Q: The target is a DUF5069 domain-containing protein from Dyadobacter.

Target sequence: MTHYTCPRFSIGLDFYEIMALSQADLSQVLARSSREEIIDWLQWNDPNGVYSDEQSRKEFGEVLSKAAGAEIILRVIKDV

Starting nanobody, with both chains numbered sequentially: QVQLVESGGGLVQAGGSLRLSCAASGSTISFYTLGWYRQAPGKQREVVATSETEDVTRYADSVKGRFTISRDNDKNTVDLQMNNLKPEDTADYYCRAGTLLGGGGGTDYWGQGTQVTVSS

A: None of these binders has been made or assayed, so every structure and outcome here is a computed prediction.

Q: What does E52→T do in the nanobody's CDR2?

A: It is predicted to be very damaging. Glutamate lies against the target's I72, while the threonine mutant has no reliable docked arrangement. The shorter, branched side chain may fit this helix poorly, but there are no new contacts to judge by. The starting design remains the parent sequence.

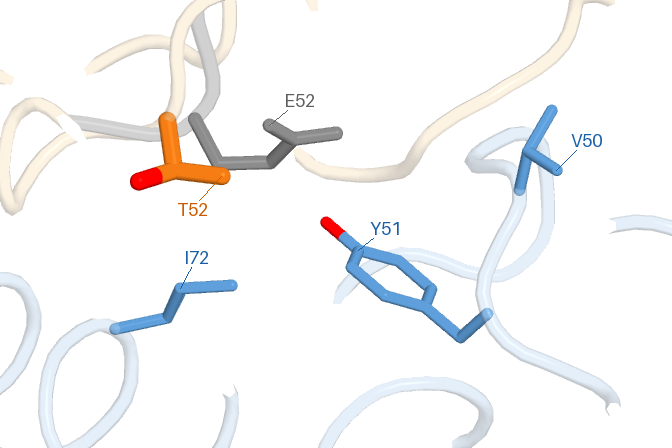
E52→T overlaid on the earlier pose near target V50, Y51 and I72, with the old side chain gray, the new one orange and target residues blue. Here and below, any dashes link polar atoms that lie close in one sampled model; the text follows the consensus of the predictions, so the two can differ.

Q: And D55→T, in the same loop?

A: The modelled interaction gets stronger. Aspartate forms a salt bridge with the target's R75 but sits near the equally negative E71. Threonine gives up the bridge and hydrogen-bonds to E71, as binder T53 now does too. These bonds may help, although contacts also shift in CDR1 and CDR3. This mutant becomes the parent sequence.

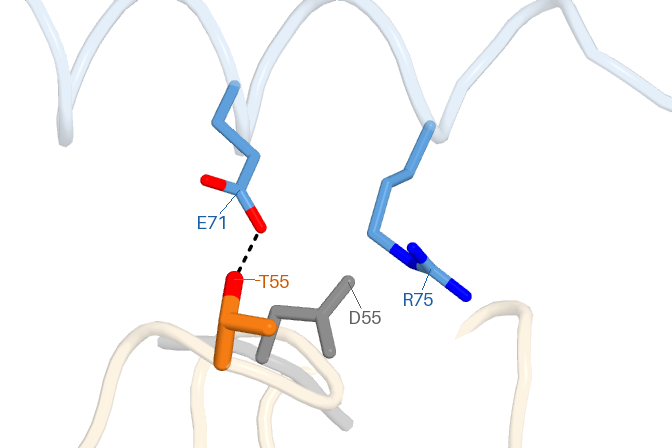
D55→T beside target E71 and R75.

Q: What about its neighbor, E54→N?

A: This mutant ranks lower and is set aside. Neither side chain keeps a steady contact with the target. Binder L100 loses touch with target W41 while other contacts appear, so the cause is unclear.

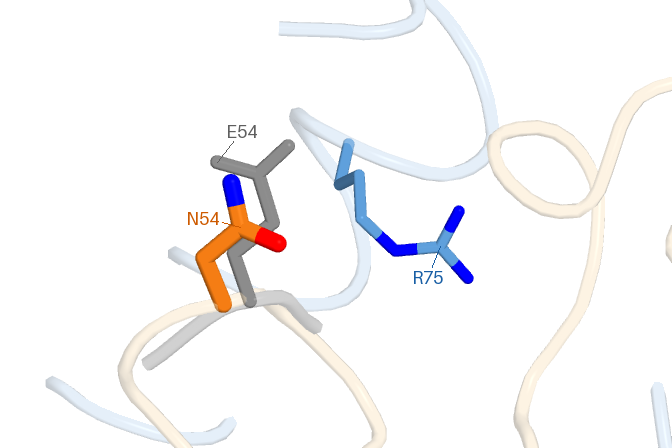
E54→N near target R75.

Q: How does R58→Q fare, further along CDR2?

A: It is predicted to weaken binding severely. Arginine hydrogen-bonds to the target's V50 backbone and to S56, and rests against F60 and L64. With glutamine, no dependable pose emerges. It probably lacks the reach to combine those polar and nonpolar contacts, and R58 stays.

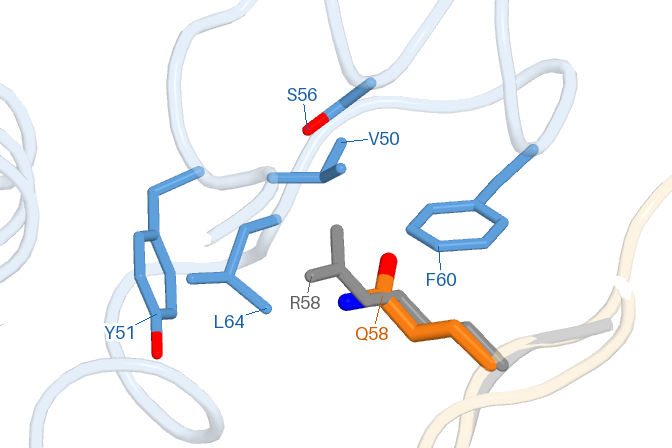
R58→Q among target V50, Y51, S56, F60 and L64.

Q: In CDR1, what happens with T33→R?

A: The complex is predicted to be destabilized. Threonine hydrogen-bonds to target Y51. Arginine keeps that bond and adds one to N45, a salt bridge with D46 and contact with V76. However, binder L100 leaves target W41 and L42, and binder R96 leaves N48. The bulky residue may displace CDR3, and it is not kept.

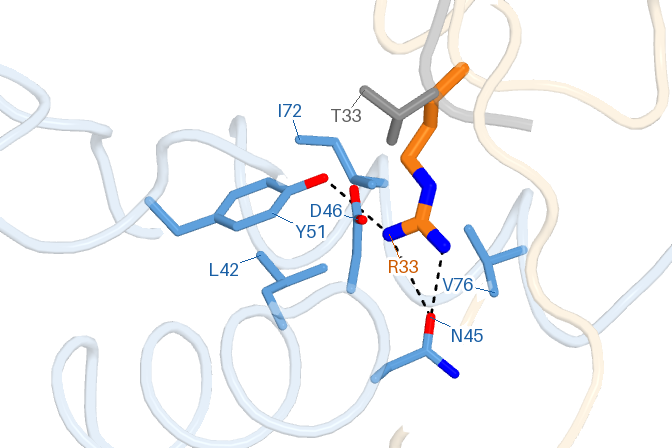
T33→R with target N45, D46, Y51 and V76.

Q: And T33→S?

A: That replacement is predicted to be advantageous. Serine loses the bond to target Y51 and only grazes it and D46. Meanwhile, the backbone of binder G102 and G103 gains hydrogen bonds to target N45. A smaller residue may let CDR3 settle there. S33 joins T55 in the parent sequence.

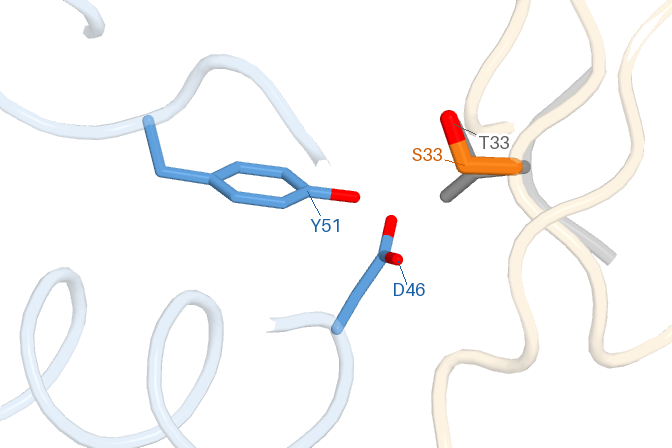
T33→S beside target D46 and Y51.

Q: What does V56→R do in CDR2?

A: The modelled interaction gets much weaker. Valine sits against A68, E71 and I72 on a target helix. Arginine retains these contacts and adds a salt bridge with E71, but binder L100 loses target I72 and L101 loses F15. Accommodating the long side chain may disturb the nonpolar fit of CDR3. Valine stays.

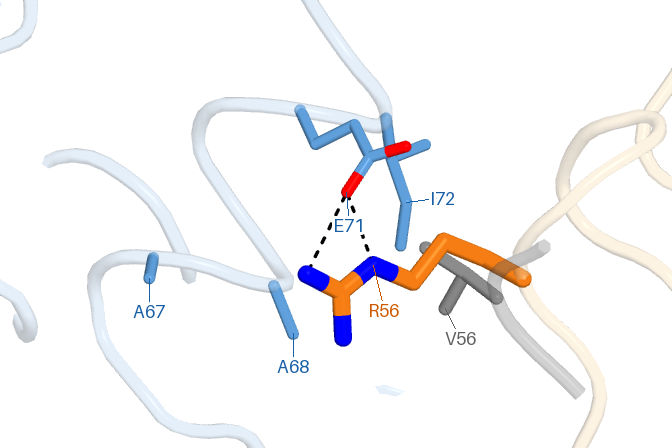
V56→R against target A68, E71 and I72.

Q: What about S30→R in CDR1 together with G102→S in CDR3?

A: The pair is predicted to strengthen binding. S30 only skims target V76 and D79, whereas arginine hydrogen-bonds to the V76 backbone and forms a salt bridge with D79. S102 preserves glycine's backbone bond to target N45, nestles against that residue and bonds to its backbone as well. Either replacement could be responsible, and both enter the parent sequence.

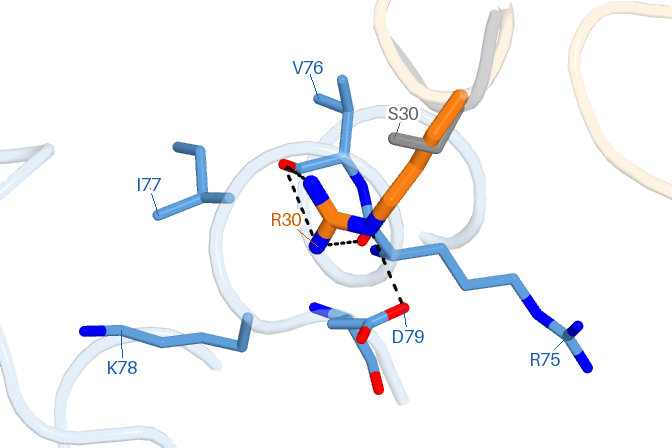
S30→R near target V76 and D79.

Q: How do R30→Y and L100→V fare together?

A: This mutant ranks below the parent sequence, which is unchanged. Tyrosine exchanges arginine's links to target V76 and D79 for contact and a hydrogen bond with R75. In CDR3, leucine lies against target I72 and V76, while the shorter valine makes only glancing contacts. Both losses could matter.

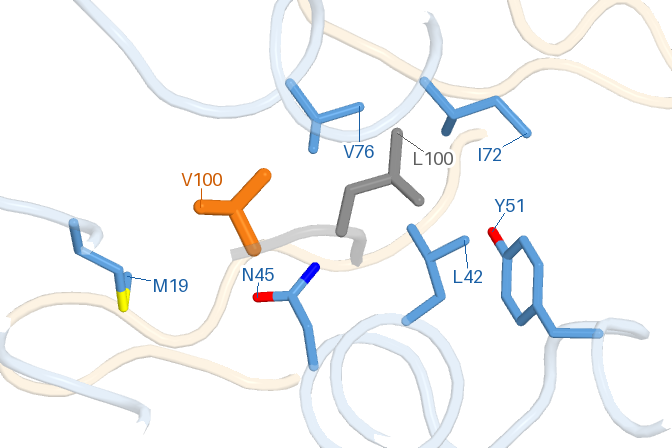
L100→V among target M19, N45, I72 and V76.

Q: What is the effect of R58→W?

A: It is predicted to destabilize the complex greatly. The mutant has no trustworthy pose to compare with arginine's contacts at target V50, F60 and L64. A rigid ring presumably cannot copy a flexible chain with a hydrogen-bonding tip. As with glutamine, the replacement is dropped.

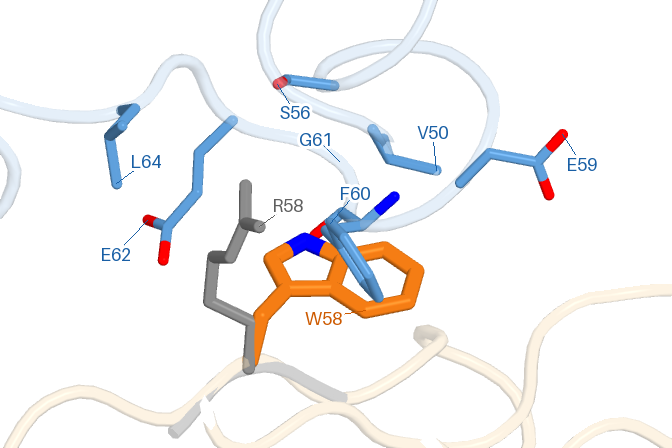
R58→W overlaid on the earlier pose near target V50, F60 and L64.

Q: And T53→R, in CDR2?

A: Predicted binding weakens sharply. Threonine rests against target I72 and R75. Arginine reaches D79 for a salt bridge and bonds to the R75 backbone, but it leaves I72 and brings positive charge close to R75. Binder F31 also loses target V76. Repulsion and poorer packing probably outweigh the gains, so T53 remains.

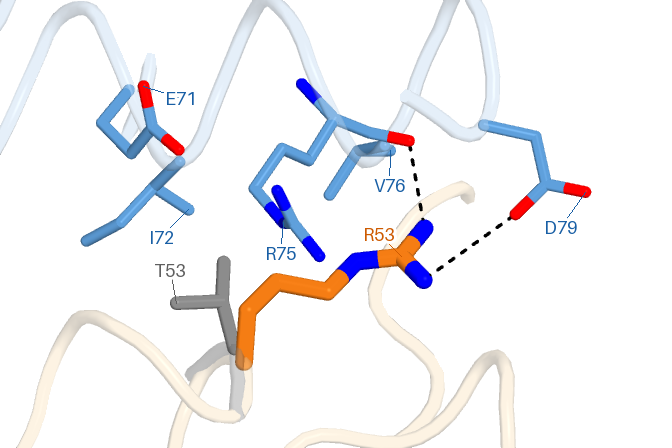
T53→R with target I72, R75 and D79.

Q: What does R30→Q do?

A: It ranks far lower. The bond to the target's V76 backbone and the bridge to D79 disappear, leaving glutamine just brushing R75. Binder L100, L101 and S102 lose contacts too. This suggests that arginine's length and charge help secure this edge of the interface, and it is retained.

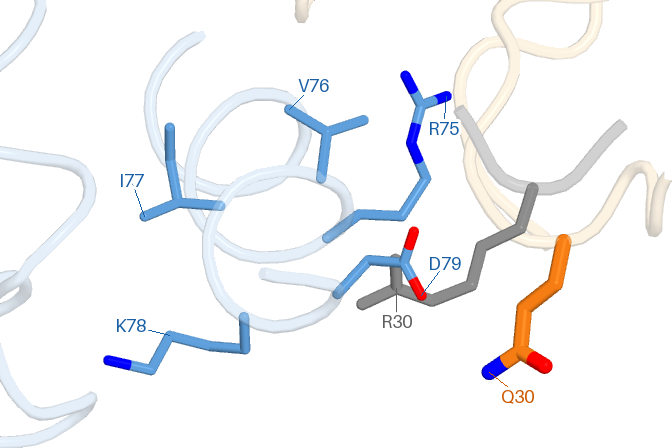
R30→Q near target R75, V76 and D79.

Q: What happens when S33→I is combined with V56→F?

A: The combination is predicted to be damaging. Isoleucine reaches target V76, where serine only grazed D46 and Y51. Phenylalanine keeps target A68 and I72 and trades E71 for L64. Binder R58 loses L64, and R30 loses its bridge to D79. The added bulk may shift the nanobody, though neither replacement can be singled out. Neither is kept.

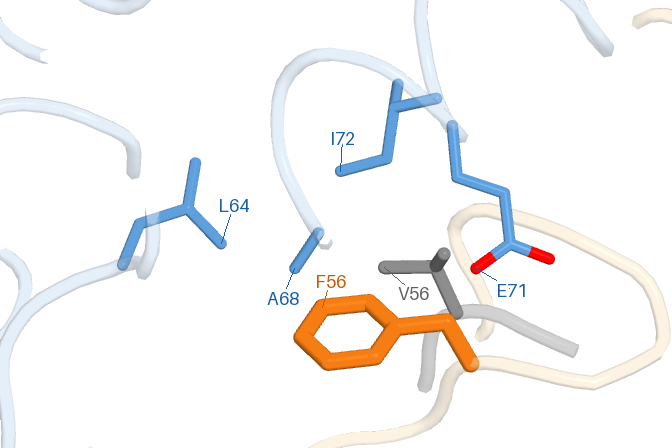
V56→F among target L64, A68, E71 and I72.

Q: And V56→P alone?

A: Proline is predicted to weaken binding drastically. Valine's fit against target A68, E71 and I72 gives way to an uncertain pose. Proline restricts the backbone and removes its amide hydrogen, which may distort CDR2. The parent sequence keeps valine.

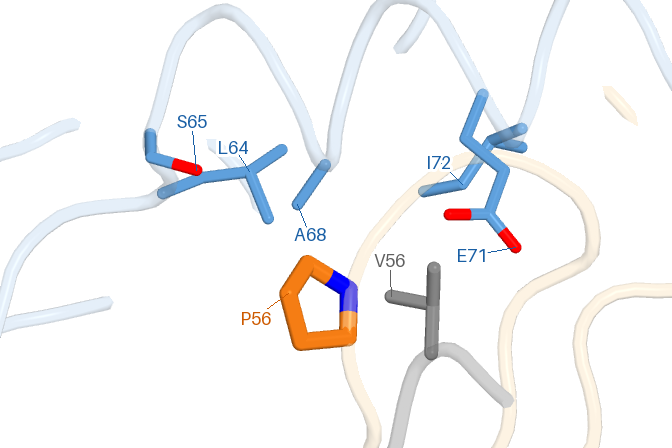
V56→P overlaid on the earlier pose near target A68, E71 and I72.

Q: How does L100→N fare?

A: The modelled interaction gets weaker, so leucine stays. Asparagine gives up target I72 and V76 and makes only faint contact with N45, while binder L101 loses target F15. A polar amide seems a poor match for this hydrophobic surface.

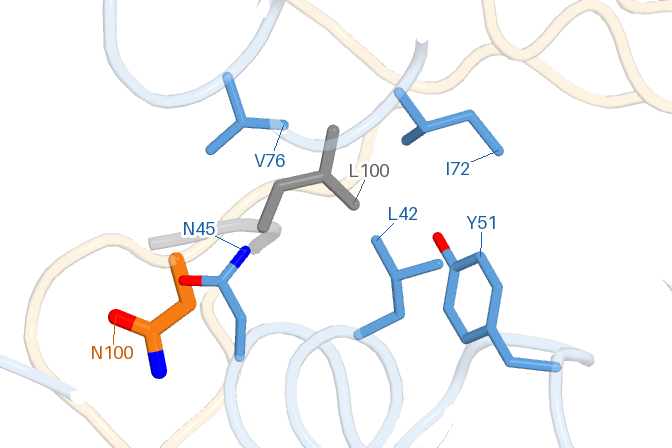
L100→N near target N45, I72 and V76.

Q: What about L101→G, next along CDR3?

A: This is predicted to destabilize the complex. Leucine fits among the target's F15, M19, V76 and I77. Glycine leaves that patch uncovered and forms a backbone hydrogen bond with N45, while binder S102 loses its own bonds there. The lost nonpolar contact is the likely cost, and L101 is retained.

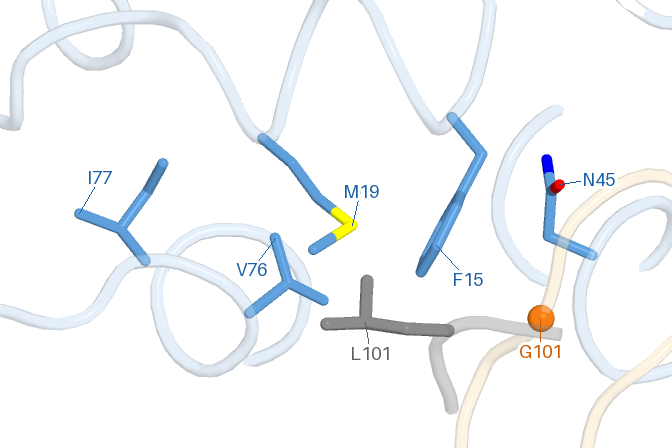
L101→G with target F15, M19, N45, V76 and I77.

Q: What does T55→E do?

A: It is predicted to be tolerated, with essentially no change in rank. Glutamate swaps the hydrogen bond to target E71 for a salt bridge with R75, while placing negative charge near E71. Aspartate made the same contacts, so charge alone does not explain its poorer showing. Glutamate's extra length may let it balance the two better. The parent sequence keeps threonine.

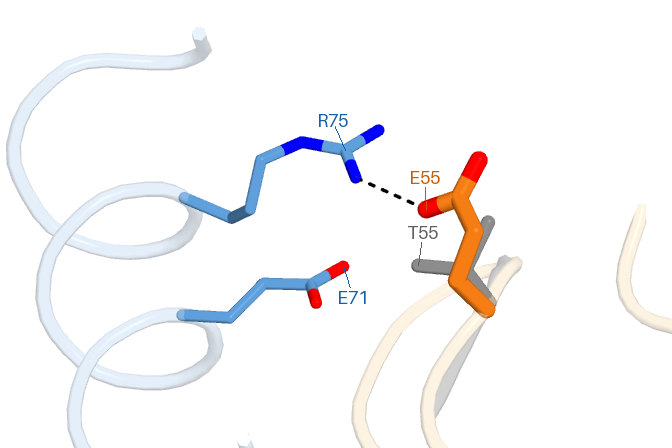
T55→E beside target E71 and R75.

Q: And T55→L together with L101→Q?

A: The pair is predicted to be highly damaging. L55 touches target E71 and R75 but cannot make threonine's hydrogen bond. Q101 contacts target V76 and bonds to its backbone, yet abandons F15, M19 and I77. Each side chain appears mismatched to its surroundings, though their separate costs are unknown. Both are discarded.

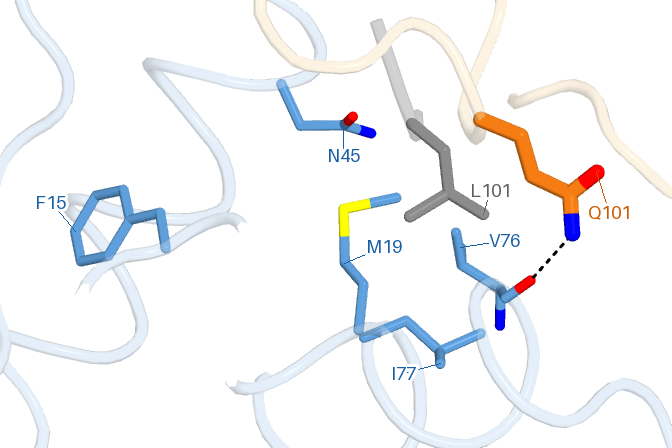
L101→Q among target F15, M19, V76 and I77.

Q: Which design comes out best overall?

A: The one carrying S30→R, T33→S, D55→T and G102→S. It ranks far above the starting nanobody, and its interface is predicted with confidence.

Final sequence: QVQLVESGGGLVQAGGSLRLSCAASGSTIRFYSLGWYRQAPGKQREVVATSETETVTRYADSVKGRFTISRDNDKNTVDLQMNNLKPEDTADYYCRAGTLLSGGGGTDYWGQGTQVTVSS

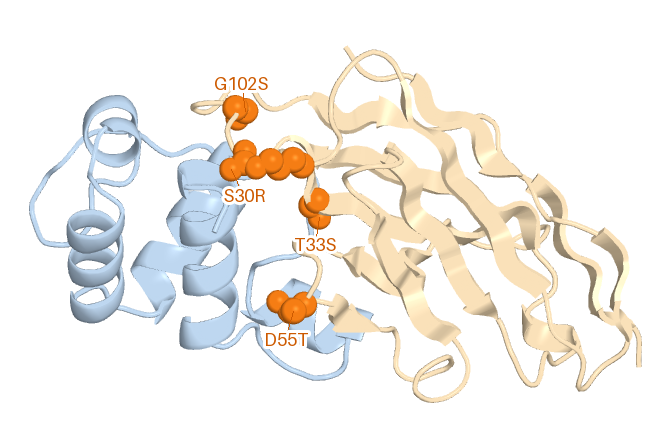
The final complex, with the target pale blue, the binder pale orange and side chains that differ from the start as orange spheres.

Q: What does this target want from a binder?

A: The predictions favor hydrophobic cover for its helices, supplied by binder L100 on target I72 and V76, and binder L101 on target F15, M19, V76 and I77. In CDR2, they favor keeping E52, T53 and a compact V56 along the helix bearing I72. Binder position 55, facing target E71 and R75, suits threonine or glutamate.

Arginine is favored at binder position 30, reaching the target's D79 and V76 backbone, and at 58, spanning the target's V50 backbone, F60 and L64. A small serine at 33 does best, perhaps by letting binder S102 and G103 bond to target N45. Binder V47 and K64 at target F60, R96 at D46 and D108 at N48 also contribute contacts, but are never varied.

The predictions disfavor shrinking the CDR3 leucines or making them polar, replacing either key arginine, and putting proline at 56. They also disfavor arginine at 33, 53 or 56, where each new salt bridge comes with lost packing and weaker predicted binding.